Engineer: The target is an HTH MarR-type domain-containing protein from Betaproteobacteria.

Target sequence: MKKTTVTDNDHENVQALAENLRDTIGKFVRAVRCQAGTPTTAQGETLAFLERNGPASIATLAENRGVKHQSMRLVIAKLEENSLITQTPDPKDGRSQLITLTRKGQAENATARKARTLWLSEVLSTRMSARERTLLGEALPILQKITGLD

Starting minibinder: GLQAILAYILALMQIVKDIGSPDLFEVGDDLEIFEDYAYKLMRRKAAAESGESESPLSPGEELAEIKRETQFLKEATDDMASKIRKWLASQ

Predicted structure:
């Protein structure tokens, strides 16, 4: 008789791992952001998206955040008021505008990343063993397979 | 009206604060931006009604534009209310 218990346990273990991974990573990201004083905000998420993906339309930014165009337009107006972004005509569609980071917007993103890295570096140095740091380093390429990065 | 929309924004802001979940921090930031916009529209409306507007538009044209922007603000605020309701339903 074939062992169906092993196959069933393998499926259950992978499902449990997937759920735990999703939950743990989510909690990790939130904890790093909160402890470093850089929580997720409408403005911060928009600036981060623009850095990762380059210039984008308001429609694209709204879709990324899961908000209506009206909501996103007001966020863009606030960011523009603070000189963190500019709006320029889309060369492929002269009727639409592309939202682009300014140097000030780029600096805001860099400051937030630096704060998160500094906090995390402190935790890794003071609250984890050398073995735990090694295990984390070995796990990074595995996580990168999931995101499509090597 | 605009005063009613401001009260609506403030009520949603209080709900987000009372919940206190990091999942709603983006919504809270949106609502703070909408509050600021509401006060700006209130000042523009008062200026247009008193004849003290700095707008190049006639008072009637300025008030019509403010009415359109007020409706736009209401729609943006409704979007945030929807996100809060969806979050509550998922708990």
């Amino acid at each position: 008789m074939k062992k169906t218990t092993v196959t069933d346990n393998d499926h259950e273990n992978v499902q449990a791992l997937a759920e735990n991974l999703r939950d743990t990573i989510g909690k990790f990201v939130r904890a790093v952001r909160c402890q470093a004083g850089t929580p997720t905000t409408a403005q911060g998420e928009t600036l981060a998206f623009l850095e990762r993906n380059g210039p984008a339309s308001i429609a694209t930014l709204a879709e990324n955040r899961g908000v209506k165009h009206q909501s996103m337009r007001l966020v863009i107006a606030k960011l523009e008021e603070n000189s963190l972004i500019t709006q320029t005509p889309d060369p492929k569609d002269g009727r639409s505008q592309l939202i682009t980071l300014t140097r000030k917007g780029q600096a805001e993103n860099a400051t937030a990343r630096k704060a998160r890295t500094l906090w995390l570096s402190e935790v890794l140095s003071t609250r984890m063993s050398a073995r735990e740091r090694t295990l984390l380093g070995e796990a990074l390429p595995i996580l990168q397979k999931i995101t499509g990065l090597d | 009206g605009l005063q009613a929309i401001l009260a609506y924004i403030l009520a949603l802001m209080q709900i987000v604060k009372d919940i206190g979940s990091p999942d709603l921090f983006e919504v809270g930031d949106d609502l703070e931006i909408f509050e600021d916009y509401a006060y700006k529209l209130m000042r523009r409306k008062a200026a247009a009604e008193s004849g003290e507007s700095e707008s190049p538009l006639s008072p009637g044209e300025e008030l019509a534009e403010i009415k359109r922007e007020t409706q736009f603000l209401k729609e943006a605020t409704d979007d945030m209310a929807s996100k809060i309701r969806k979050w509550l339903a998922s708990q």

Analyst: Every structure and binding effect we discuss is computed rather than measured.

Engineer: The binder's Glu26, in helix 2, forms a salt bridge with target Arg65 and lies against Thr41 and the like-charged Glu45. Would Glu26Trp outcompete the starting design, our first reference?

Analyst: No, it is predicted to lose. Tryptophan rests on target Val67 instead, and that hydrophobic contact probably cannot repay the lost charge pair.

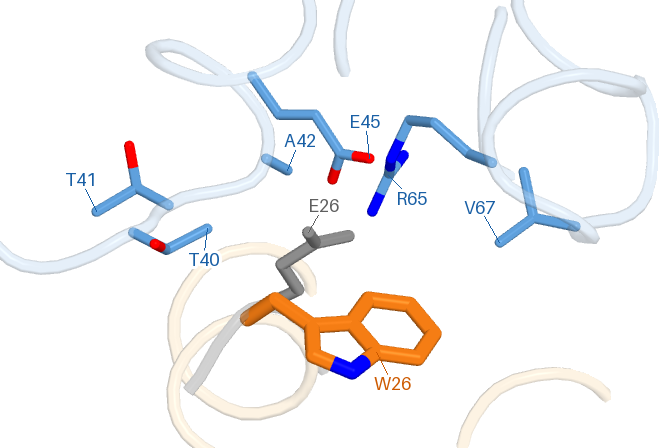
Glu26Trp near target Arg65 and Val67, with the old side chain gray, the new one orange and target residues blue. Here and below, any dashes link polar atoms that lie close in one sampled model; the discussion ignores those that don't recur across predictions.

Engineer: Binder Asp29 hydrogen-bonds to the backbone of target Ala42 and Gln43, and Asp79 to the Lys68 backbone and Ser71. Binder Ile33 nestles among target Gln43, Leu74, Val75 and Lys78. Does binding survive Asp29Phe, Ile33Trp and Asp79Tyr intact?

Analyst: No, predicted binding weakens greatly, and no reliable complex emerges. Three large rings may crowd the interface while removing two carboxylate anchors, but their effects cannot be separated.

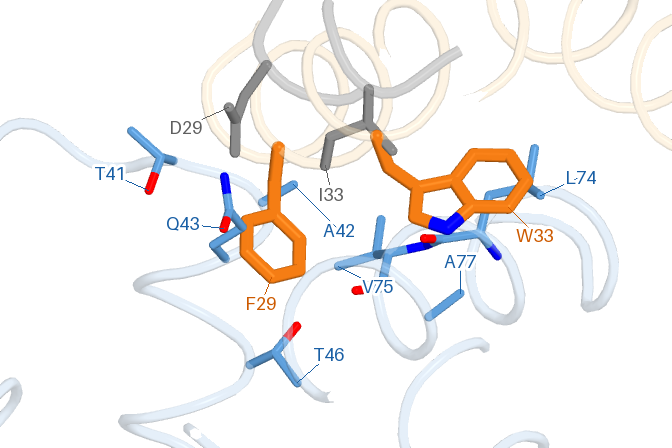
Asp29Phe and Ile33Trp laid onto the reference pose, near target Ala42, Gln43, Leu74 and Val75.

Engineer: Binder Glu26 sits between target Arg65 and Glu45. If we make Glu26Arg, do we lose affinity?

Analyst: Yes, predicted affinity falls. Arginine pairs with target Glu45 and touches Thr40, but the Arg65 bridge goes, as do several helix 3 contacts. Arg65 seems the more valuable partner.

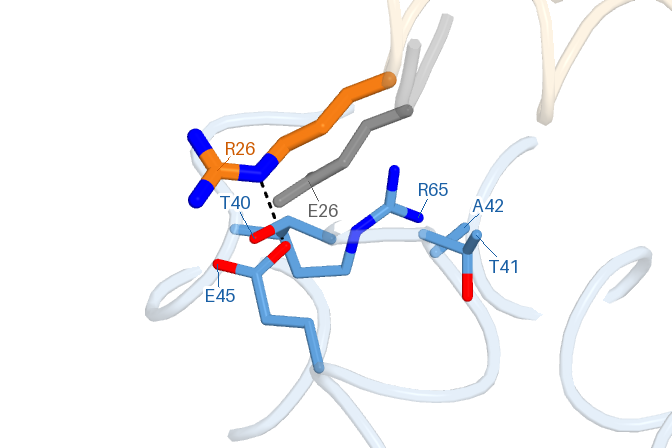
Glu26Arg beside target Thr40, Glu45 and Arg65.

Engineer: Binder Asp30 also bridges to target Arg65. Give me a call on Asp30Ala: keep, cut, or indifferent?

Analyst: Cut; predicted binding is much worse, with no dependable placement of the binder. A methyl group cannot pair with arginine, so this lone change suggests that the Asp30 bridge anchors the interface.

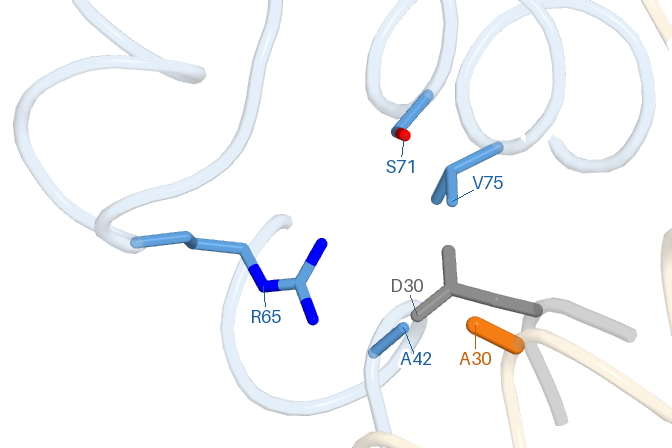
Asp30Ala near target Arg65, Ser71 and Val75.

Engineer: In binder helix 3, Phe72 lies against target Gln70, Arg73 and Leu74. Which direction does binding move with Phe72Val?

Analyst: Upward in the prediction, so this mutant becomes the reference. Valine still touches target Gln70 and Leu74, but not Arg73. A smaller side chain may let the helices settle together more easily, though the contacts alone don't explain the gain.

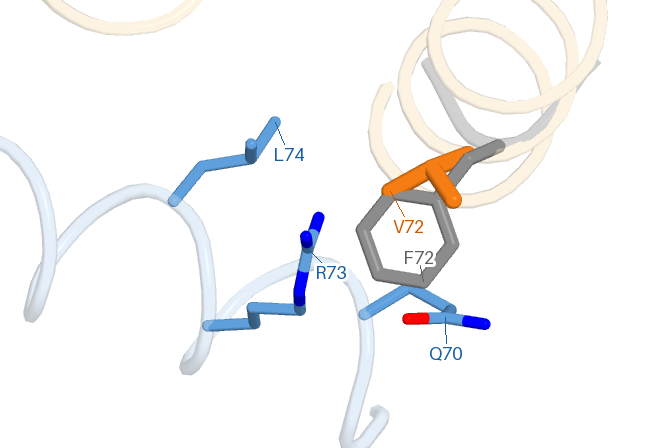
Phe72Val facing target Gln70, Arg73 and Leu74.

Engineer: Binder Asp30 pairs with target Arg65, while Tyr37 touches target Leu74 and Glu75 touches target Gln70. How do Asp30Glu, Tyr37Ala and Glu75Leu affect recognition?

Analyst: Predicted recognition suffers badly. The bridge and the Gln70 contact persist, but alanine hardly reaches Leu74, and binder Ile33 loses target Gln43 and Lys78. Thinner hydrophobic packing could contribute, though no change is isolated.

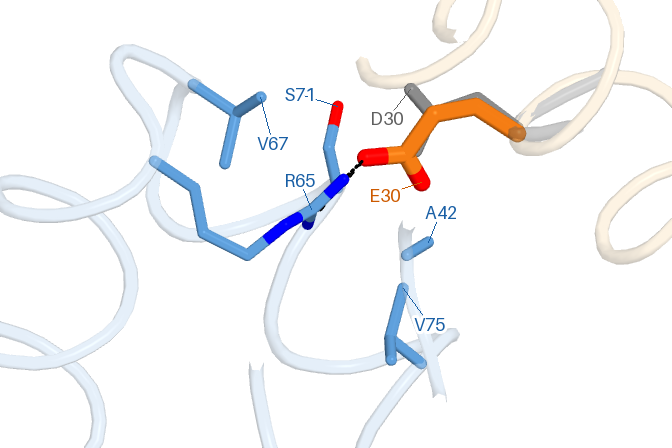
Asp30Glu near target Arg65 and Val67, with the old binder laid onto the new pose.

Engineer: Binder Tyr8, in helix 1, has no lasting target contact. Binder Ala76 meets target Ser71, and Asp79 lies along target Val67 and Lys68, hydrogen-bonding to the Lys68 backbone and Ser71. Would Tyr8Arg, Ala76Gly and Asp79Glu outcompete the reference?

Analyst: Yes, they are predicted to, and all three carry into the new reference. Arg8 stays off the interface, Gly76 only grazes target Ser71, and Glu79 keeps the aspartate's contacts. Binder Glu69 gains a bridge to target Arg73, and Glu26 now rests on target Ala42 and Arg65. The binder may seat better, but the credit belongs to the set.

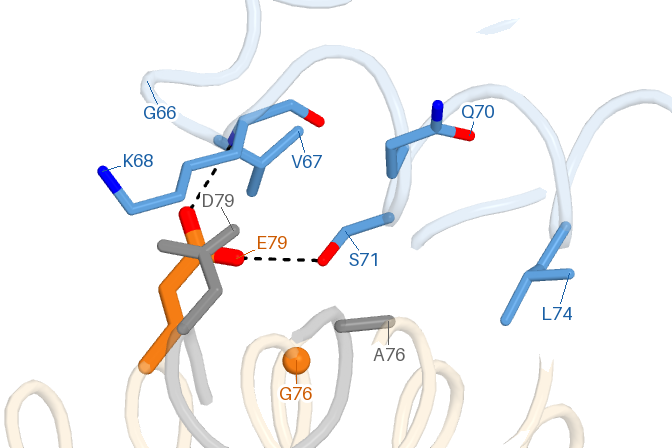
Asp79Glu and Ala76Gly near target Val67, Lys68 and Ser71.

Engineer: Binder Phe25, in helix 2, rests on Pro39 in a target loop. Does binding survive Phe25Ile intact?

Analyst: No, it is expected to weaken. Isoleucine still touches Pro39, so the contacts give no clear cause. Perhaps a flat ring fits against proline better than a branched chain.

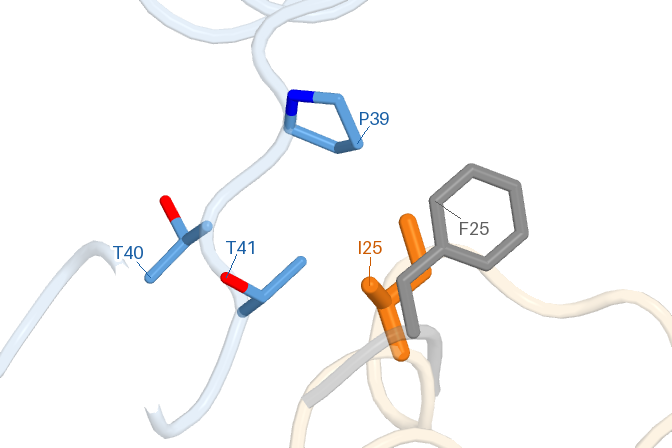
Phe25Ile beside target Pro39, Thr40 and Thr41.

Engineer: Binder Phe25 touches target Pro39, Glu26 bridges to target Arg65, and Lys40 bridges to target Glu81. If we make Phe25Trp, Glu26Tyr and Lys40Met, do we lose affinity?

Analyst: Yes, predicted affinity falls sharply. Tryptophan moves to target Arg30, tyrosine lies against target Thr40 and Glu45, and methionine finds no stable partner. Losing two salt bridges probably hurts, along with binder Asp29's hydrogen bonds to target Gln43.

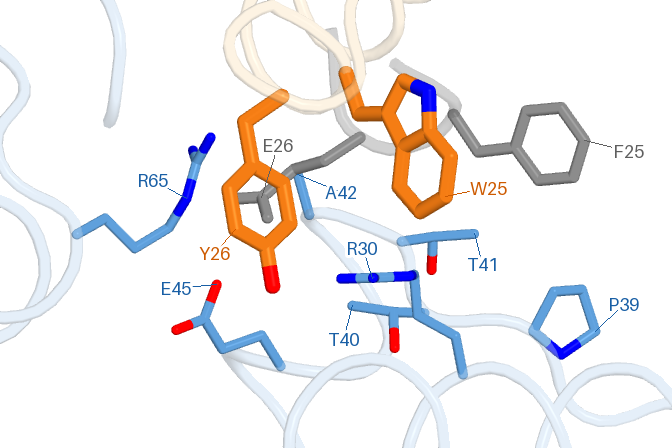
Glu26Tyr and Phe25Trp among target Arg30, Pro39, Glu45 and Arg65.

Engineer: Binder Asp29, Glu79 and Lys83 all hydrogen-bond to target backbone: at Ala42 and Gln43, at Lys68, and at Gly66, respectively. What is your call on Asp29Glu, Glu79Asp and Lys83Ile?

Analyst: Cut; modelled binding worsens. Glu29 bonds to target Thr41 and Ala42, giving up Gln43. Asp79 keeps its hydrogen bonds but loses target Val67, and isoleucine cannot replace lysine's bond. Reach may matter as well as charge, though any of the three could be responsible.

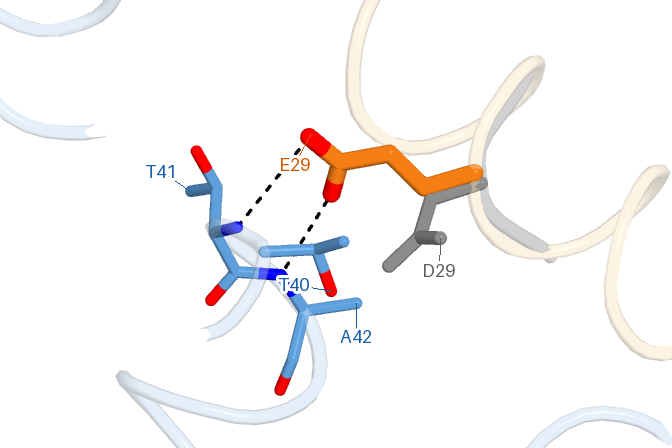
Asp29Glu near target Thr40, Thr41 and Ala42, with the old binder laid onto the new pose.

Engineer: Binder Val16 has no regular target contact, Asp30 pairs with target Arg65, and Lys83 bonds to target Gly66. Which way does binding move with Val16Ile, Asp30Glu and Lys83Met?

Analyst: Steeply downward in the prediction. Ile16 stays clear of the target, Glu30 keeps the bridge and adds target Val75, and Met83 only brushes target Val67. The missing Gly66 bond and the longer acid are both plausible costs.

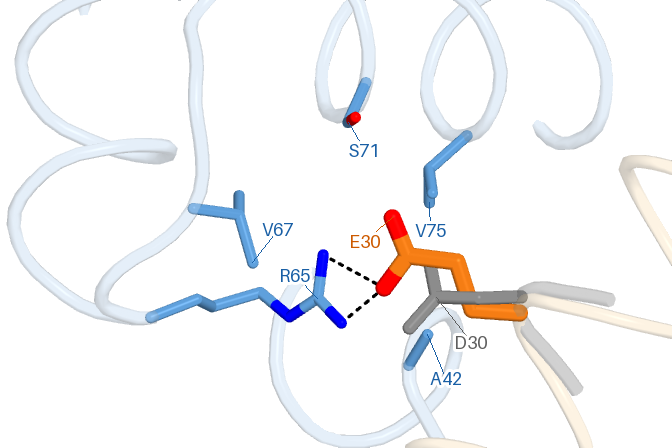
Asp30Glu near target Arg65 and Val75.

Engineer: Binder Leu73 and Gly76 only skim target Leu74 and Ser71, respectively, while Asp30 holds target Arg65. Can you help me understand what Asp30Glu, Leu73Met and Gly76Met do to recognition?

Analyst: Computed recognition suffers heavily, and the binder shifts. Glu30 keeps its bridge and reaches target Val67 and Ser71, Met76 touches target Gln70, and Met73 has no consistent partner. Binder Phe25 leaves target Pro39. Added bulk at 30 or 76 may push the binder out of place despite the new contacts.

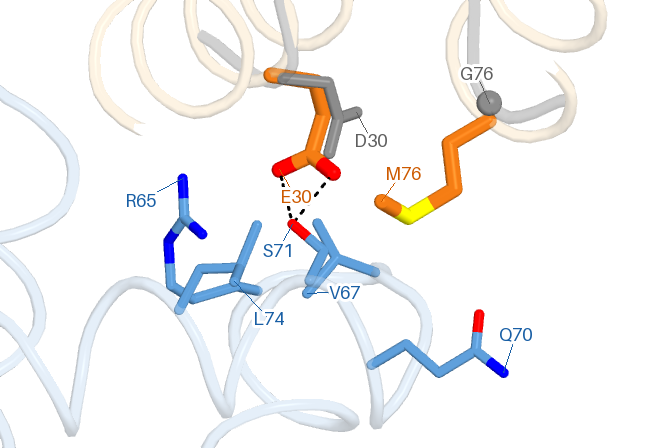
Asp30Glu and Gly76Met near target Arg65, Gln70 and Ser71, with the old binder laid onto the new pose.

Engineer: Binder Glu79 hydrogen-bonds to target Ser71 and the Lys68 backbone. Would Glu79Arg outcompete the reference?

Analyst: No, it is predicted to lose by a wide margin, with no trustworthy bound arrangement. Arginine's side chain cannot accept hydrogen bonds as a carboxylate does, and its positive charge probably suits the surroundings of target Lys68 poorly.

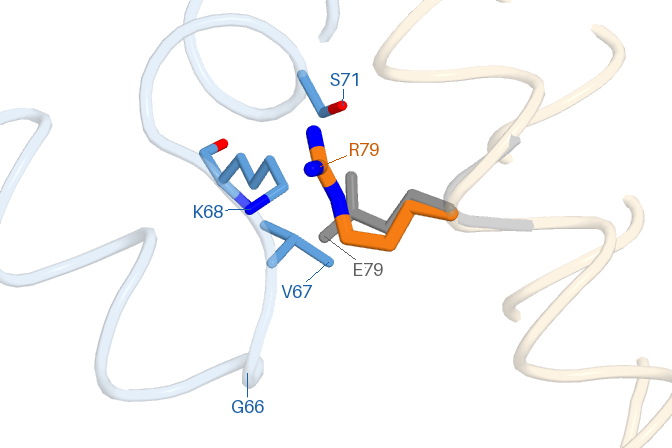
Glu79Arg laid onto the reference pose, near target Val67, Lys68 and Ser71.

Engineer: Binder Phe25 meets target Pro39, Glu26 pairs with target Arg65, and Ile33 sits among target Gln43, Leu74, Val75 and Lys78. Does binding survive Phe25Tyr, Glu26Gln and Ile33Phe?

Analyst: No, predicted binding is far weaker. Tyrosine moves to target Gly26 and Arg30, and glutamine trades the salt bridge for a bond to Arg65's backbone. Phe33 gains target Ala42 and Leu79 but loses Leu74, while binder Asp29 lets go of target Gln43. Lost charge and crowding may both contribute.

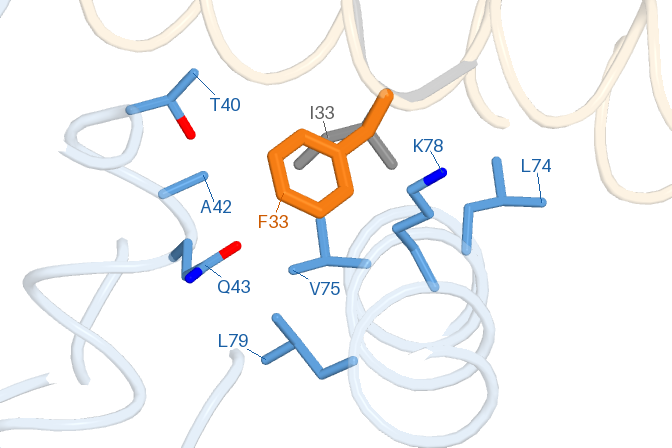
Ile33Phe among target Gln43, Leu74, Val75 and Leu79, with the old binder laid onto the new pose.

Engineer: Binder Phe34 lies against target Ser71 and Leu74, Leu73 grazes that same leucine, and Glu79 grips target Lys68 and Ser71. Do Phe34Gly, Leu73Val and Glu79Asp cost affinity?

Analyst: Yes, predicted affinity drops greatly, and the binder finds no convincing position. Earlier designs docked with Asp79, so I suspect Phe34Gly, which removes a ring and may destabilize helix 2, but it isn't tested alone.

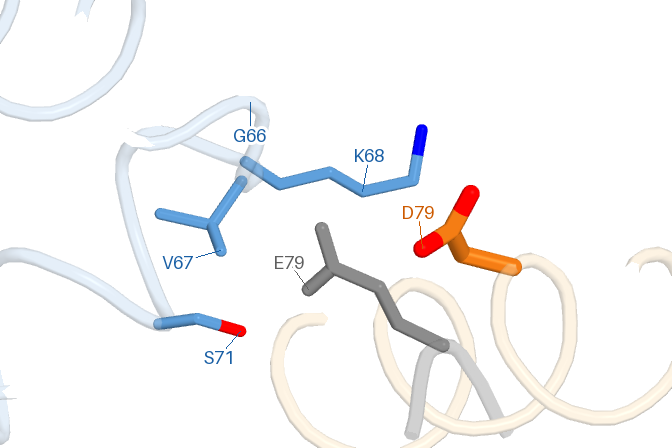
Glu79Asp laid onto the reference pose, near target Val67, Lys68 and Ser71.

Engineer: Binder Lys83 donates a hydrogen bond to the backbone of target Gly66. Keep, cut, or indifferent on Lys83Leu?

Analyst: Cut; predicted binding worsens. Leucine scarcely touches target Val67, and binder Glu69 loses its bridge to target Arg73. Like isoleucine and methionine, leucine has no side-chain donor, so this loop probably prefers a polar partner.

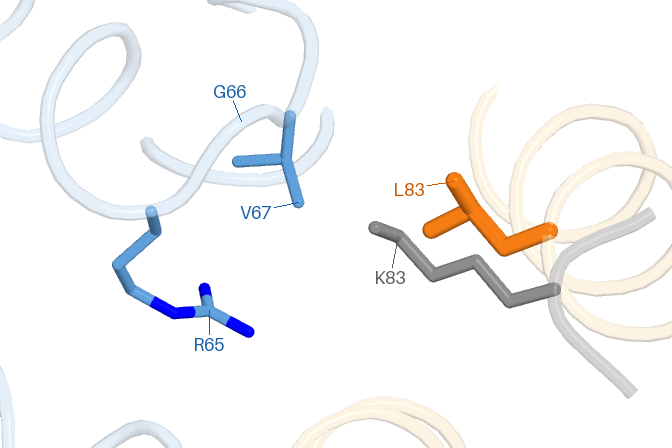
Lys83Leu beside target Arg65, Gly66 and Val67.

Engineer: Binder Asp30 bridges to target Arg65, Val72 touches target Gln70, and Trp87 has no persistent target contact. Where does binding go with Asp30Glu, Val72Ile and Trp87Tyr?

Analyst: Downward, by prediction. Glu30 keeps the bridge, Ile72 adds target Arg73 and Leu74, and Tyr87 stays off the interface. The binder shifts, pulling its Phe25 off target Pro39. Every mutant with Asp30Glu loses, which suggests the extra length fits poorly, although other changes always accompany it.

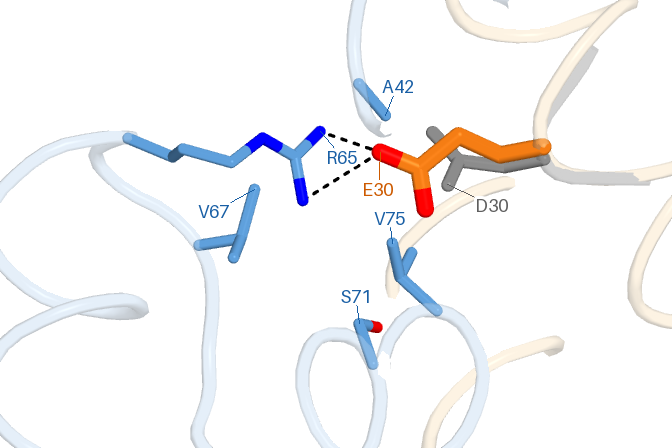
Asp30Glu near target Arg65 and Ser71, with the old binder laid onto the new pose.

Engineer: Which design comes out best?

Analyst: The one carrying Tyr8Arg, Phe72Val, Ala76Gly and Asp79Glu. It is predicted to bind far better than the start, with a confidently modelled interface.

Final sequence: GLQAILARILALMQIVKDIGSPDLFEVGDDLEIFEDYAYKLMRRKAAAESGESESPLSPGEELAEIKRETQVLKEGTDEMASKIRKWLASQ

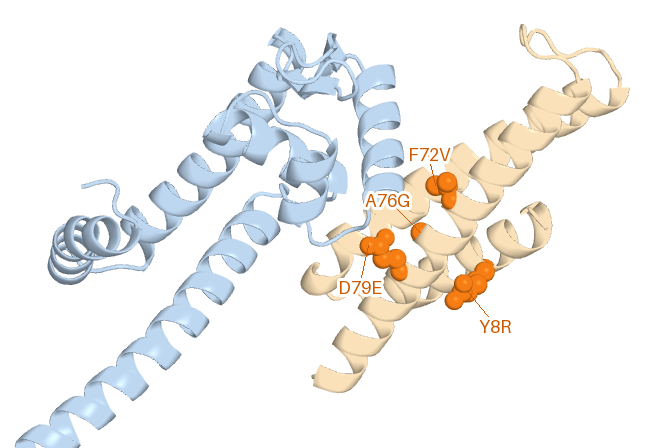
The final complex, with the target pale blue, the binder pale orange and the side chains that differ from the start as orange spheres.

Engineer: What does this target want from a binder?

Analyst: The predictions favor acids at binder positions 26 and 30 facing target Arg65, preferably glutamate and aspartate respectively. They also favor hydrogen bonds to the target's backbone, from binder Asp29 to Ala42 and Gln43, Glu79 to Lys68, and Lys83 to Gly66.

For packing, they favor binder Phe25 on target Pro39, and Ile33, Phe34 and Tyr37 around target Leu74, though those three change only in combinations. Small residues seem to suit binder positions 72 and 76, with firmer evidence for Val72. Binder Asp23, Asp36, Lys40 and Glu69 add salt bridges to target Arg30, Lys78, Glu81 and Arg73, none tested alone.

The predictions argue against removing or reversing the charges at binder positions 26, 30 and 79, putting a hydrophobic residue at 83 and, less certainly, lengthening Asp29 or Asp30 or adding bulk at 33 or 76.